A helical minibinder against a cupin barrel protein

The starting design is a 73-residue minibinder that lays two helices against the strands and neighbouring loops of its target, a Cupin 2 conserved barrel domain-containing protein from unclassified Betaproteobacteria. All structures and binding changes here come from a computational model, not from measurement.

Target sequence: MGSGLQIIRREQSARSRQHRGIFSQVIYERDGLEILHTEMESGSVFDSQEFGDFSAAHYVIEGTPVFRQLHERADLMPGDSIVFLDQNAYTISNGAPDRSVFLSVLFKPCAAQLESNQLATKETLA

Starting binder sequence: MSIKNMTKKELKKALTENFVEFLRLLHEVIDEIRKNDKIDEEKLEELLEKLDKIYEIYKRMFELEEEQQKEKN

A model of the two together, with the target as the first chain:
Amino acid sequence: MGSGLQIIRREQSARSRQHRGIFSQVIYERDGLEILHTEMESGSVFDSQEFGDFSAAHYVIEGTPVFRQLHERADLMPGDSIVFLDQNAYTISNGAPDRSVFLSVLFKPCAAQLESNQLATKETLA
Amino acid sequence: MSIKNMTKKELKKALTENFVEFLRLLHEVIDEIRKNDKIDEEKLEELLEKLDKIYEIYKRMFELEEEQQKEKN
């Protein structure tokens, strides 16, 4: 048995979100890290700001989602990955008639730790 | 190369590579479960090791940013 990693089948997931044509399931969670399985219907848009500050990686299983950050656009296909380490906002859109399906890792411990340590360091040193 | 001696740019590259590899391995594990109703415990252990590596790289990036802030201040 791998310590701390469990597989939760879709029908057994206790933690899921459904919003504006987006269905996400948390398949693993530990110490500010979440692994998600997400399905996006045609026409849906995911906005990263709804989840706060985090680093993320996404891996496309099905469909052709479009990722946008600032002035950059990336059209992904199944098997492609994209990584956002800078905690800037980005969007994922599915403009195709078929659904998009992808895996994600959202990693918050370094972001929350950086903010806490920076604030504590400045206040302590002052 | 040891994480301790890496630059910020090298750490970002390593973090990206480890995230991508982790997700690729995760897909392989999920795909096997869906197709064969089998859990590959060796790959699960590899996933956990990759996850630990990701935490270590991220921690080092934070430490390096703290060190650079002190030198400027």
């Amino acid at each position: 048995m791998g310590s701390g990693l469990q597989i939760i089948r879709r029908e057994q997931s206790a933690r899921s979100r459904q919003h504006r044509g987006i269905f996400s399931q948390v398949i693993y969670e530990r110490d500010g890290l979440e692994i998600l399985h997400t399905e996006m219907e045609s026409g849906s848009v995911f906005d990263s700001q709804e989840f706060g500050d985090f680093s993320a990686a996404h891996y496309v299983i099905e469909g052709t989602p479009v990722f946008r950050q600032l002035h950059e656009r990336a059209d992904l296909m199944p098997g492609d990955s994209i990584v956002f380490l800078d905690q800037n906002a980005y969007t994922i859109s599915n403009g195709a008639p078929d659904r998009s399906v992808f895996l994600s890792v959202l990693f918050k411990p370094c972001a929350a730790q950086l903010e806490s340590n920076q604030l504590a360091t400045k206040e302590t040193l002052a | 190369m040891s994480i301790k001696n890496m630059t910020k740019k090298e750490l970002k590259k390593a973090l990206t590579e480890n995230f991508v590899e982790f997700l690729r391995l995760l897909h392989e594990v999920i795909d096997e479960i869906r197709k064969n109703d089998k859990i590959d415990e060796e790959k699960l252990e590899e996933l956990l090791e990759k996850l630990d590596k990701i935490y270590e790289i991220y921690k080092r990036m934070f430490e390096l940013e703290e060190e650079q802030q002190k030198e400027k201040n």

The binder's first helix rests Phe19, Phe22, Leu23 and Leu26 on a largely hydrophobic sheet that includes target Ile35, Ala57, Leu103 and Val105, while binder His27 hydrogen bonds to target Tyr59. The second helix sets Leu44 and Leu48 against target Leu5, and Tyr55 and Tyr58 against target Phe107. Each step makes replacements in the best binder so far, called the reference, and is compared with it.

The first step changes phenylalanine 19 to glutamine, tyrosine 58 to phenylalanine, phenylalanine 62 to histidine and glutamate 66 to tyrosine, and is predicted to impair binding. The variant cannot be placed reliably, so its contacts are unknown. Binder Phe19 had covered target Ala57, Leu85, Val105 and Phe107, and a polar amide plausibly suits that greasy patch poorly, though the other replacements may contribute.

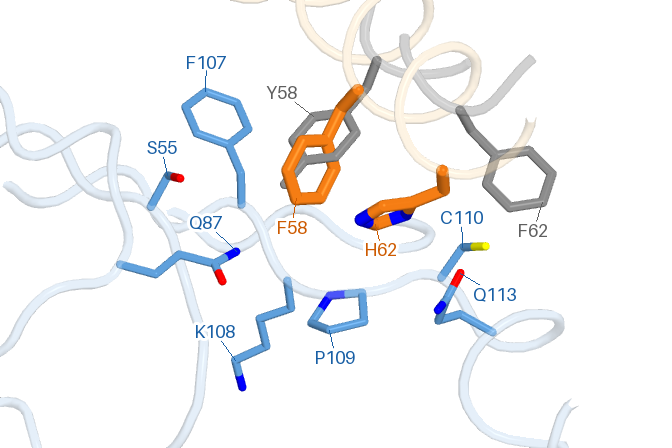
Tyrosine 58 to phenylalanine and phenylalanine 62 to histidine near target Phe107, Pro109 and Gln113, with old side chains gray, new ones orange and target residues blue. Dashes in these pictures mark polar contacts in a single prediction; some don't hold up in repeat predictions, and the text doesn't count them.

Changing glutamate 41 to glutamine, tyrosine 55 to lysine and glutamate 65 to tyrosine is also predicted to impair binding. In the reference, binder Tyr55 lies against target Leu33 and Phe107 and hydrogen bonds to the backbone of target Arg30. Lysine probably cannot reproduce the ring's broad contact, but there is no dependable structure to check.

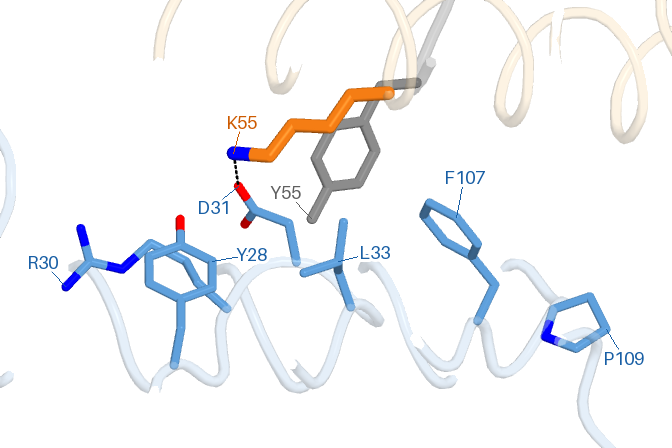
Tyrosine 55 to lysine, beside target Arg30, Leu33 and Phe107.

Next come isoleucine 33 to phenylalanine, glutamate 45 to phenylalanine, tyrosine 55 to valine and tyrosine 58 to phenylalanine. Predicted binding is impaired, and the binder's position is uncertain. Valine may be too short to fill the space binder Tyr55 leaves, or a ring may fit badly where binder Ile33 touched target Ile7.

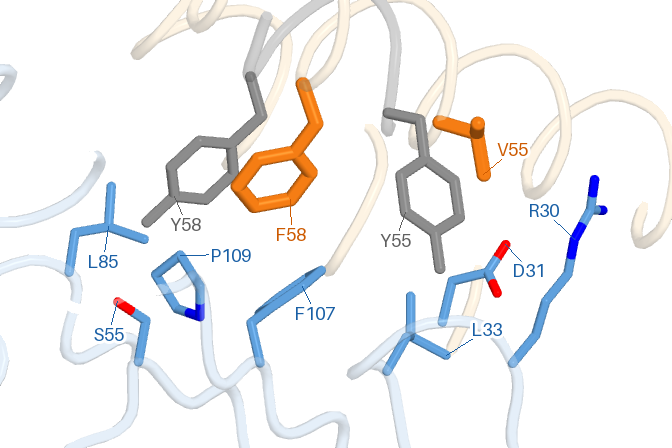
Tyrosine 58 to phenylalanine and tyrosine 55 to valine, near target Leu33 and Phe107.

Together, lysine 12 to glutamate, leucine 23 to aspartate, phenylalanine 62 to alanine and glutamate 66 to tyrosine are predicted to impair binding. No convincing complex emerges. Binder Leu23 normally sits mid-sheet among target Ala57, His58, Tyr59, Leu103 and Val105, where burying a carboxylate would likely carry a heavy cost in lost hydration.

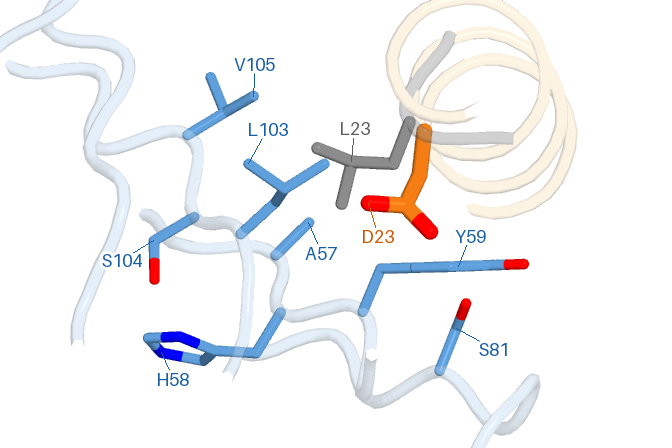
Leucine 23 to aspartate, overlaid on the reference pose by target Ala57, Tyr59 and Val105.

The fifth step takes leucine 23 to valine, leucine 26 to arginine and glutamate 66 to leucine, and is predicted to impair binding severely. Only the old contacts offer guidance, since the variant's placement is unreliable. Valine would reach less far into the central patch, and arginine would bring charge to where binder Leu26 covers target Leu103.

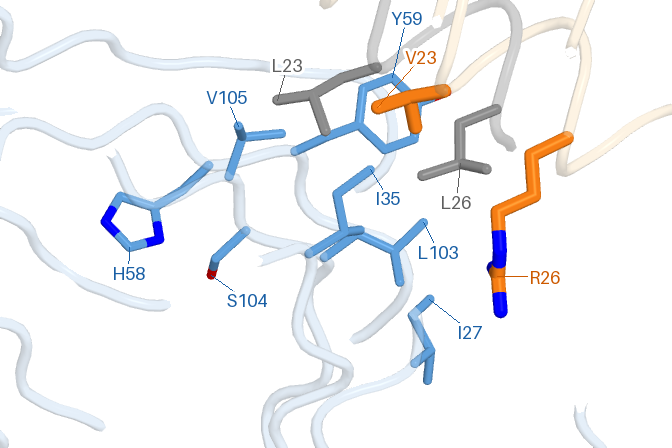
Leucine 23 to valine and leucine 26 to arginine, facing target Tyr59, Leu103 and Val105.

Phenylalanine 19 to leucine, made alone, is predicted to improve binding greatly. The leucine keeps contact with target Ala57, Val105 and Phe107 but gives up Leu85, while binder Phe62 picks up target Cys110. The contacts do not fully explain so large a gain; perhaps the smaller hydrophobic side chain lets the helices settle more comfortably. This variant becomes the reference.

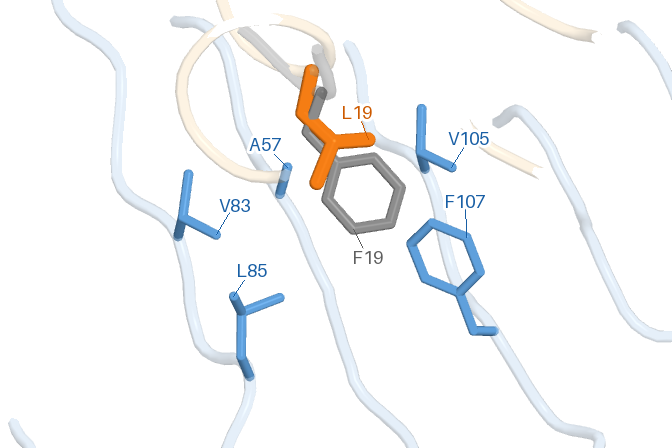
Phenylalanine 19 to leucine, among target Ala57, Leu85, Val105 and Phe107.

Arginine 24 to lysine, tyrosine 58 to arginine and glutamate 65 to alanine follow, and are predicted to improve binding further. Binder Arg58 still lies on target Phe107 and adds a hydrogen bond to the backbone of target Asp31, a natural pair of roles for an aliphatic stem with a polar tip. Binder Lys24 keeps the contact with target Tyr59, and position 65 has no lasting partner. The new bond may help, although its effect is not isolated. All three replacements are carried forward.

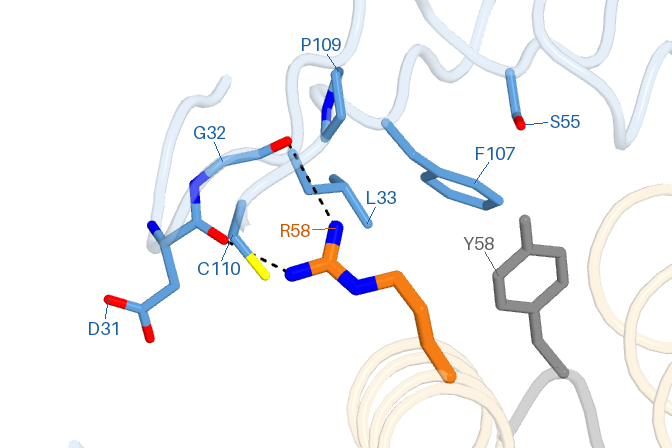
Tyrosine 58 to arginine, beside target Asp31 and Phe107.

Changing tyrosine 55 to phenylalanine leaves predicted binding about the same. The ring still touches target Arg30 and Leu33, but its backbone hydrogen bond goes, as does the bond from binder His27 to target Tyr59. This suggests that the ring matters more than its hydroxyl. The reference keeps tyrosine.

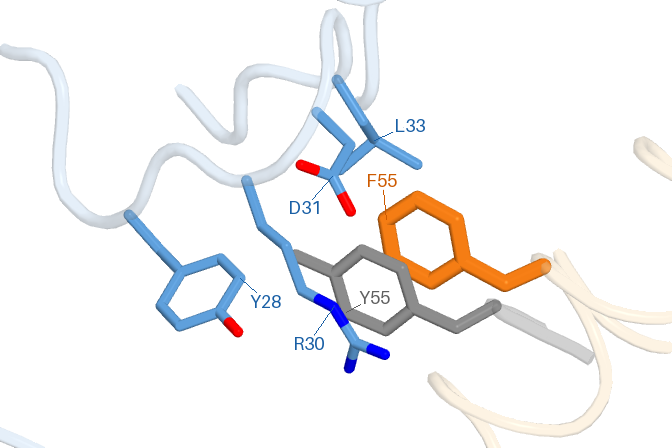
Tyrosine 55 to phenylalanine, with target Tyr28, Arg30 and Leu33.

The ninth step combines leucine 19 to lysine, lysine 24 to leucine and leucine 48 to serine, and is predicted to impair binding sharply. The model finds no trustworthy arrangement. A likely difficulty is lysine's charge facing target Ala57, Val105 and Phe107, none of which can compensate for it; serine may also leave target Leu5 less covered.

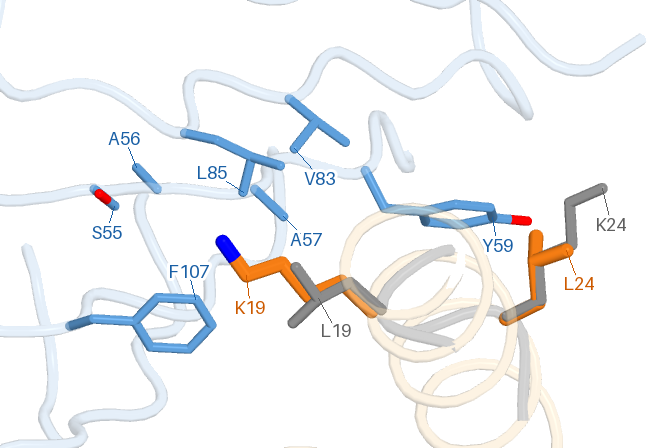
Leucine 19 to lysine and lysine 24 to leucine, overlaid on the reference pose near target Ala57, Tyr59 and Phe107.

With lysine 9 to alanine, lysine 12 to glutamine, leucine 15 to methionine and glutamate 66 to alanine, binding is predicted to improve. Binder Gln12 and Met15 inherit the contacts with target Leu85, Met15 also keeps target Phe107, and neither alanine engages the target. Elsewhere, binder Tyr55 gains contact with target Tyr28. Flexible methionine may adapt better to this hydrophobic edge, but such similar contacts leave the cause open. All four enter the reference.

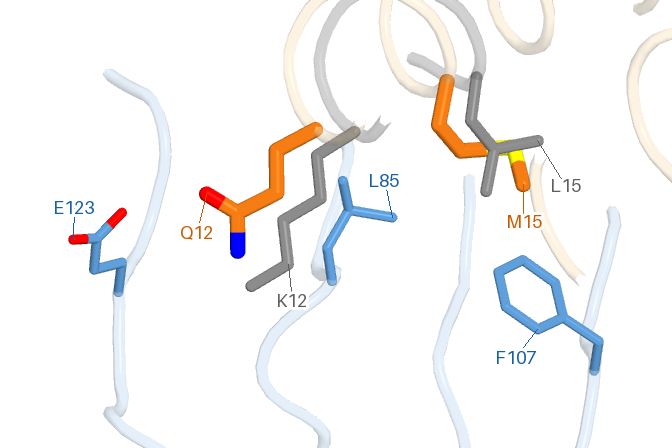
Leucine 15 to methionine and lysine 12 to glutamine, by target Leu85 and Phe107.

Glutamate 45 to arginine, tyrosine 55 to glutamate, arginine 58 to valine and glutamine 69 to tyrosine are predicted to impair binding heavily. The resulting geometry is uncertain. Glutamate puts a charge in place of the ring that covered target Tyr28 and Leu33, and a valine side chain cannot bond to target Asp31, so the second helix plausibly loses much of its footing.

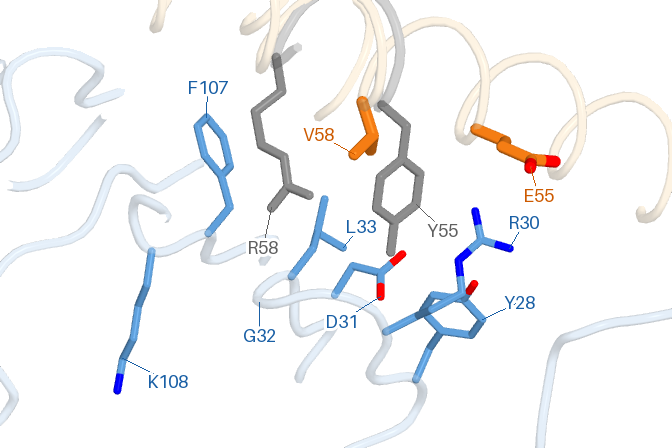
Tyrosine 55 to glutamate and arginine 58 to valine, overlaid on the reference pose near target Tyr28, Asp31 and Phe107.

The twelfth step makes leucine 23 to tyrosine, glutamate 45 to aspartate and aspartate 52 to alanine. Predicted binding is greatly impaired, with no well-defined complex. In the reference, binder Glu45 touches only target Met1 and binder Asp52 has no regular partner, so suspicion falls on a bulky tyrosine in the enclosed central site.

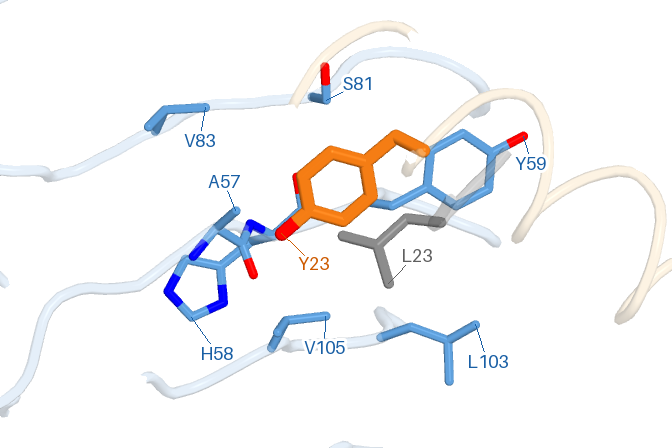
Leucine 23 to tyrosine, among target Ala57, Tyr59 and Leu103.

Leucine 23 to tyrosine appears again, now with isoleucine 30 to valine, glutamate 45 to threonine and leucine 48 to threonine, and the set is predicted to impair binding strongly. Here the binder shifts. Its Tyr23 retains only target Ala57 and Val105, the other replaced residues disengage, and binder Gln12, Thr16 and Val20 lose target Leu85, Val83 and Ser81. That fits an oversized ring levering the helix away, though the accompanying replacements could share the blame.

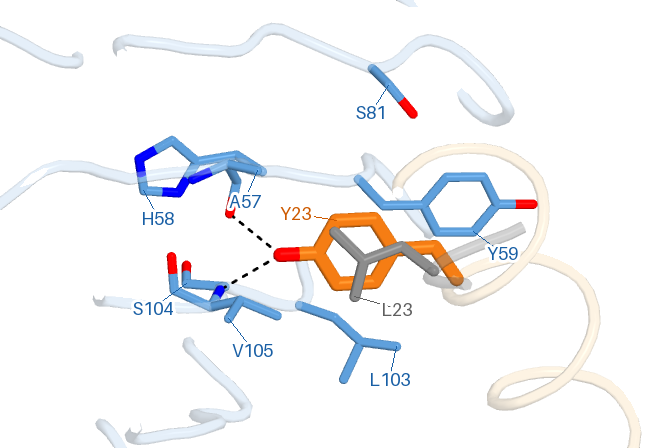
Leucine 23 to tyrosine, with target Ala57, His58, Ser104 and Val105.

On its own, glutamate 41 to lysine makes no appreciable difference to predicted binding. The glutamate only grazes target Met1 and the lysine finds no stable partner, so charge seems unimportant at this peripheral position. The reference is unchanged.

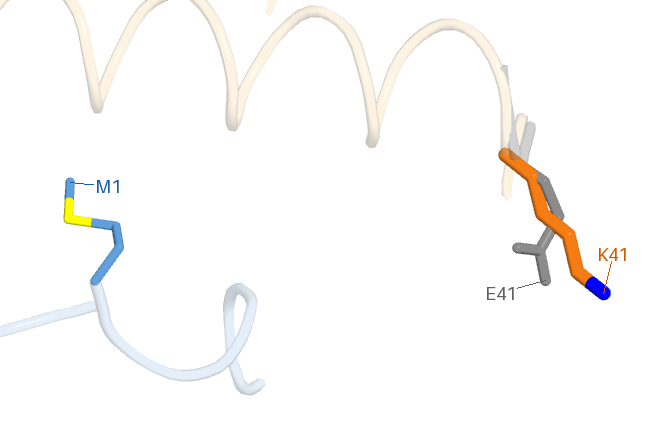
Glutamate 41 to lysine, near target Met1.

After phenylalanine 22 to leucine, leucine 26 to threonine, histidine 27 to tyrosine and phenylalanine 62 to tryptophan, predicted binding holds roughly level. Each new side chain touches the same target residues as its predecessor, although the hydrogen bond to target Tyr59 disappears. Binder Leu51 gains target Leu33, and binder Tyr55 trades target Tyr28 for Asp31. These sites appear accommodating, unless gains and losses cancel. The replacements are not kept.

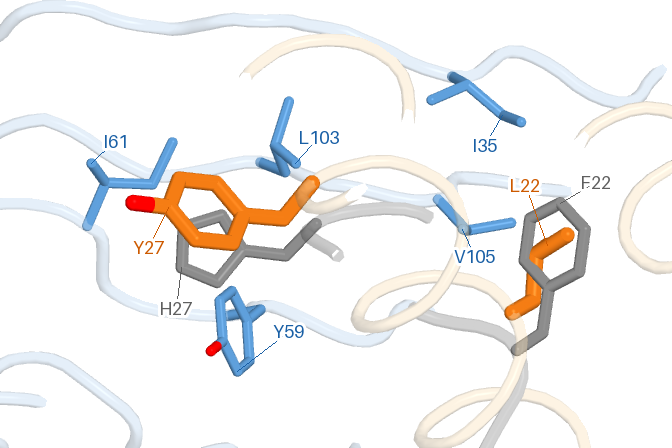
Histidine 27 to tyrosine and phenylalanine 22 to leucine, against target Ile35, Tyr59, Ile61 and Val105.

Lysine 8 to glutamate, leucine 19 to isoleucine, leucine 23 to phenylalanine and leucine 44 to arginine are predicted to impair binding drastically. The variant has no reliable placement. Binder positions 19 and 23 stay hydrophobic but change shape, which may spoil their fit over target Ala57 and Val105. Arginine beside target Leu5 is another possible cause.

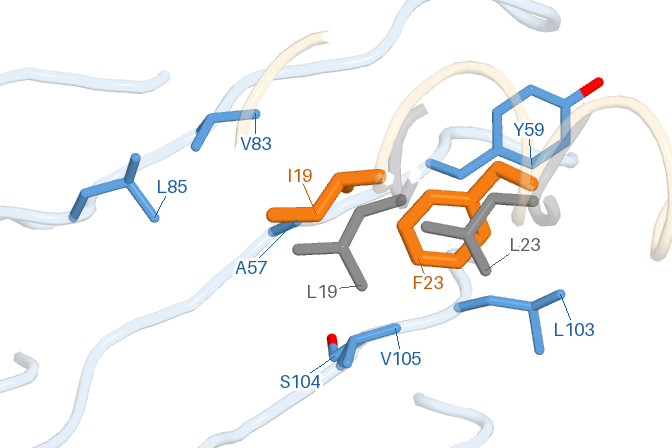
Leucine 23 to phenylalanine and leucine 19 to isoleucine, over target Ala57, Leu103 and Val105.

Changing leucine 48 to glutamate, arginine 58 to glutamine, glutamine 68 to alanine and asparagine 73 to glutamine leaves predicted binding essentially unaltered. Binder Glu48 still touches target Leu5, presumably through its methylenes, and binder Gln58 stays on target Phe107 without the bond to target Asp31, which suggests that bond is dispensable. Binder Leu51 gains target Leu33, binder Tyr55 loses target Tyr28, and positions 68 and 73 remain outside the interface. The reference stands.

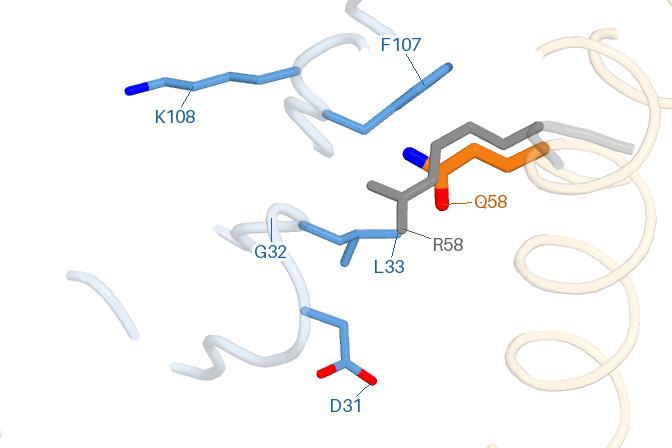
Arginine 58 to glutamine, beside target Asp31 and Phe107.

The best design overall is the one from the tenth step, which is predicted to bind far better than the start. It carries Ala9, Gln12, Met15, Leu19, Lys24, Arg58, Ala65 and Ala66.

Final binder sequence: MSIKNMTKAELQKAMTENLVEFLKLLHEVIDEIRKNDKIDEEKLEELLEKLDKIYEIRKRMFELAAEQQKEKN

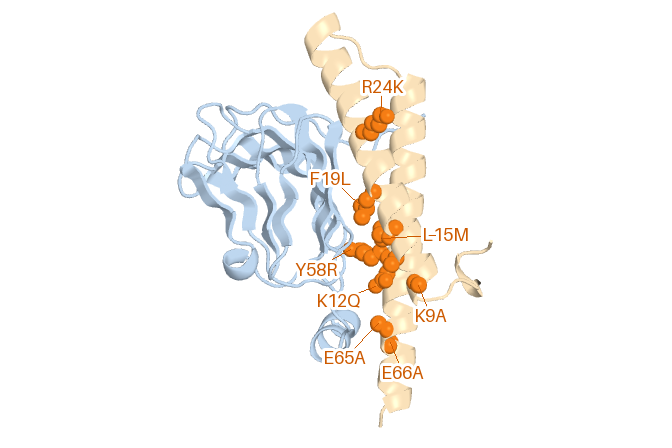
The final complex, with the target pale blue, the binder pale orange and side chains that differ from the start as orange spheres.

For this target, the predictions favor a helix presenting closely fitted hydrophobic side chains to the sheet around target Ala57, Leu103 and Val105. Leucine is preferred at binder position 19, where it clearly beats phenylalanine, and apparently at 23, where every alternative tried belongs to a losing combination. Binder Met15, Phe22, Leu26, His27 and Ile30 extend this surface, with some latitude at 22, 26 and 27.

On the second helix, the predictions favor an aromatic ring at position 55 against target Leu33, and a long polar side chain at 58, such as arginine or glutamine, across target Phe107. Binder Leu44 and Leu48 cover target Leu5, and an aromatic at 62 meets target Pro109 and Cys110. Packing seems to count for more than any single hydrogen bond. What to avoid, inferred mostly from combined replacements, is charge, polarity, beta branching or extra bulk at binder positions 19 and 23, and loss of the ring at 55.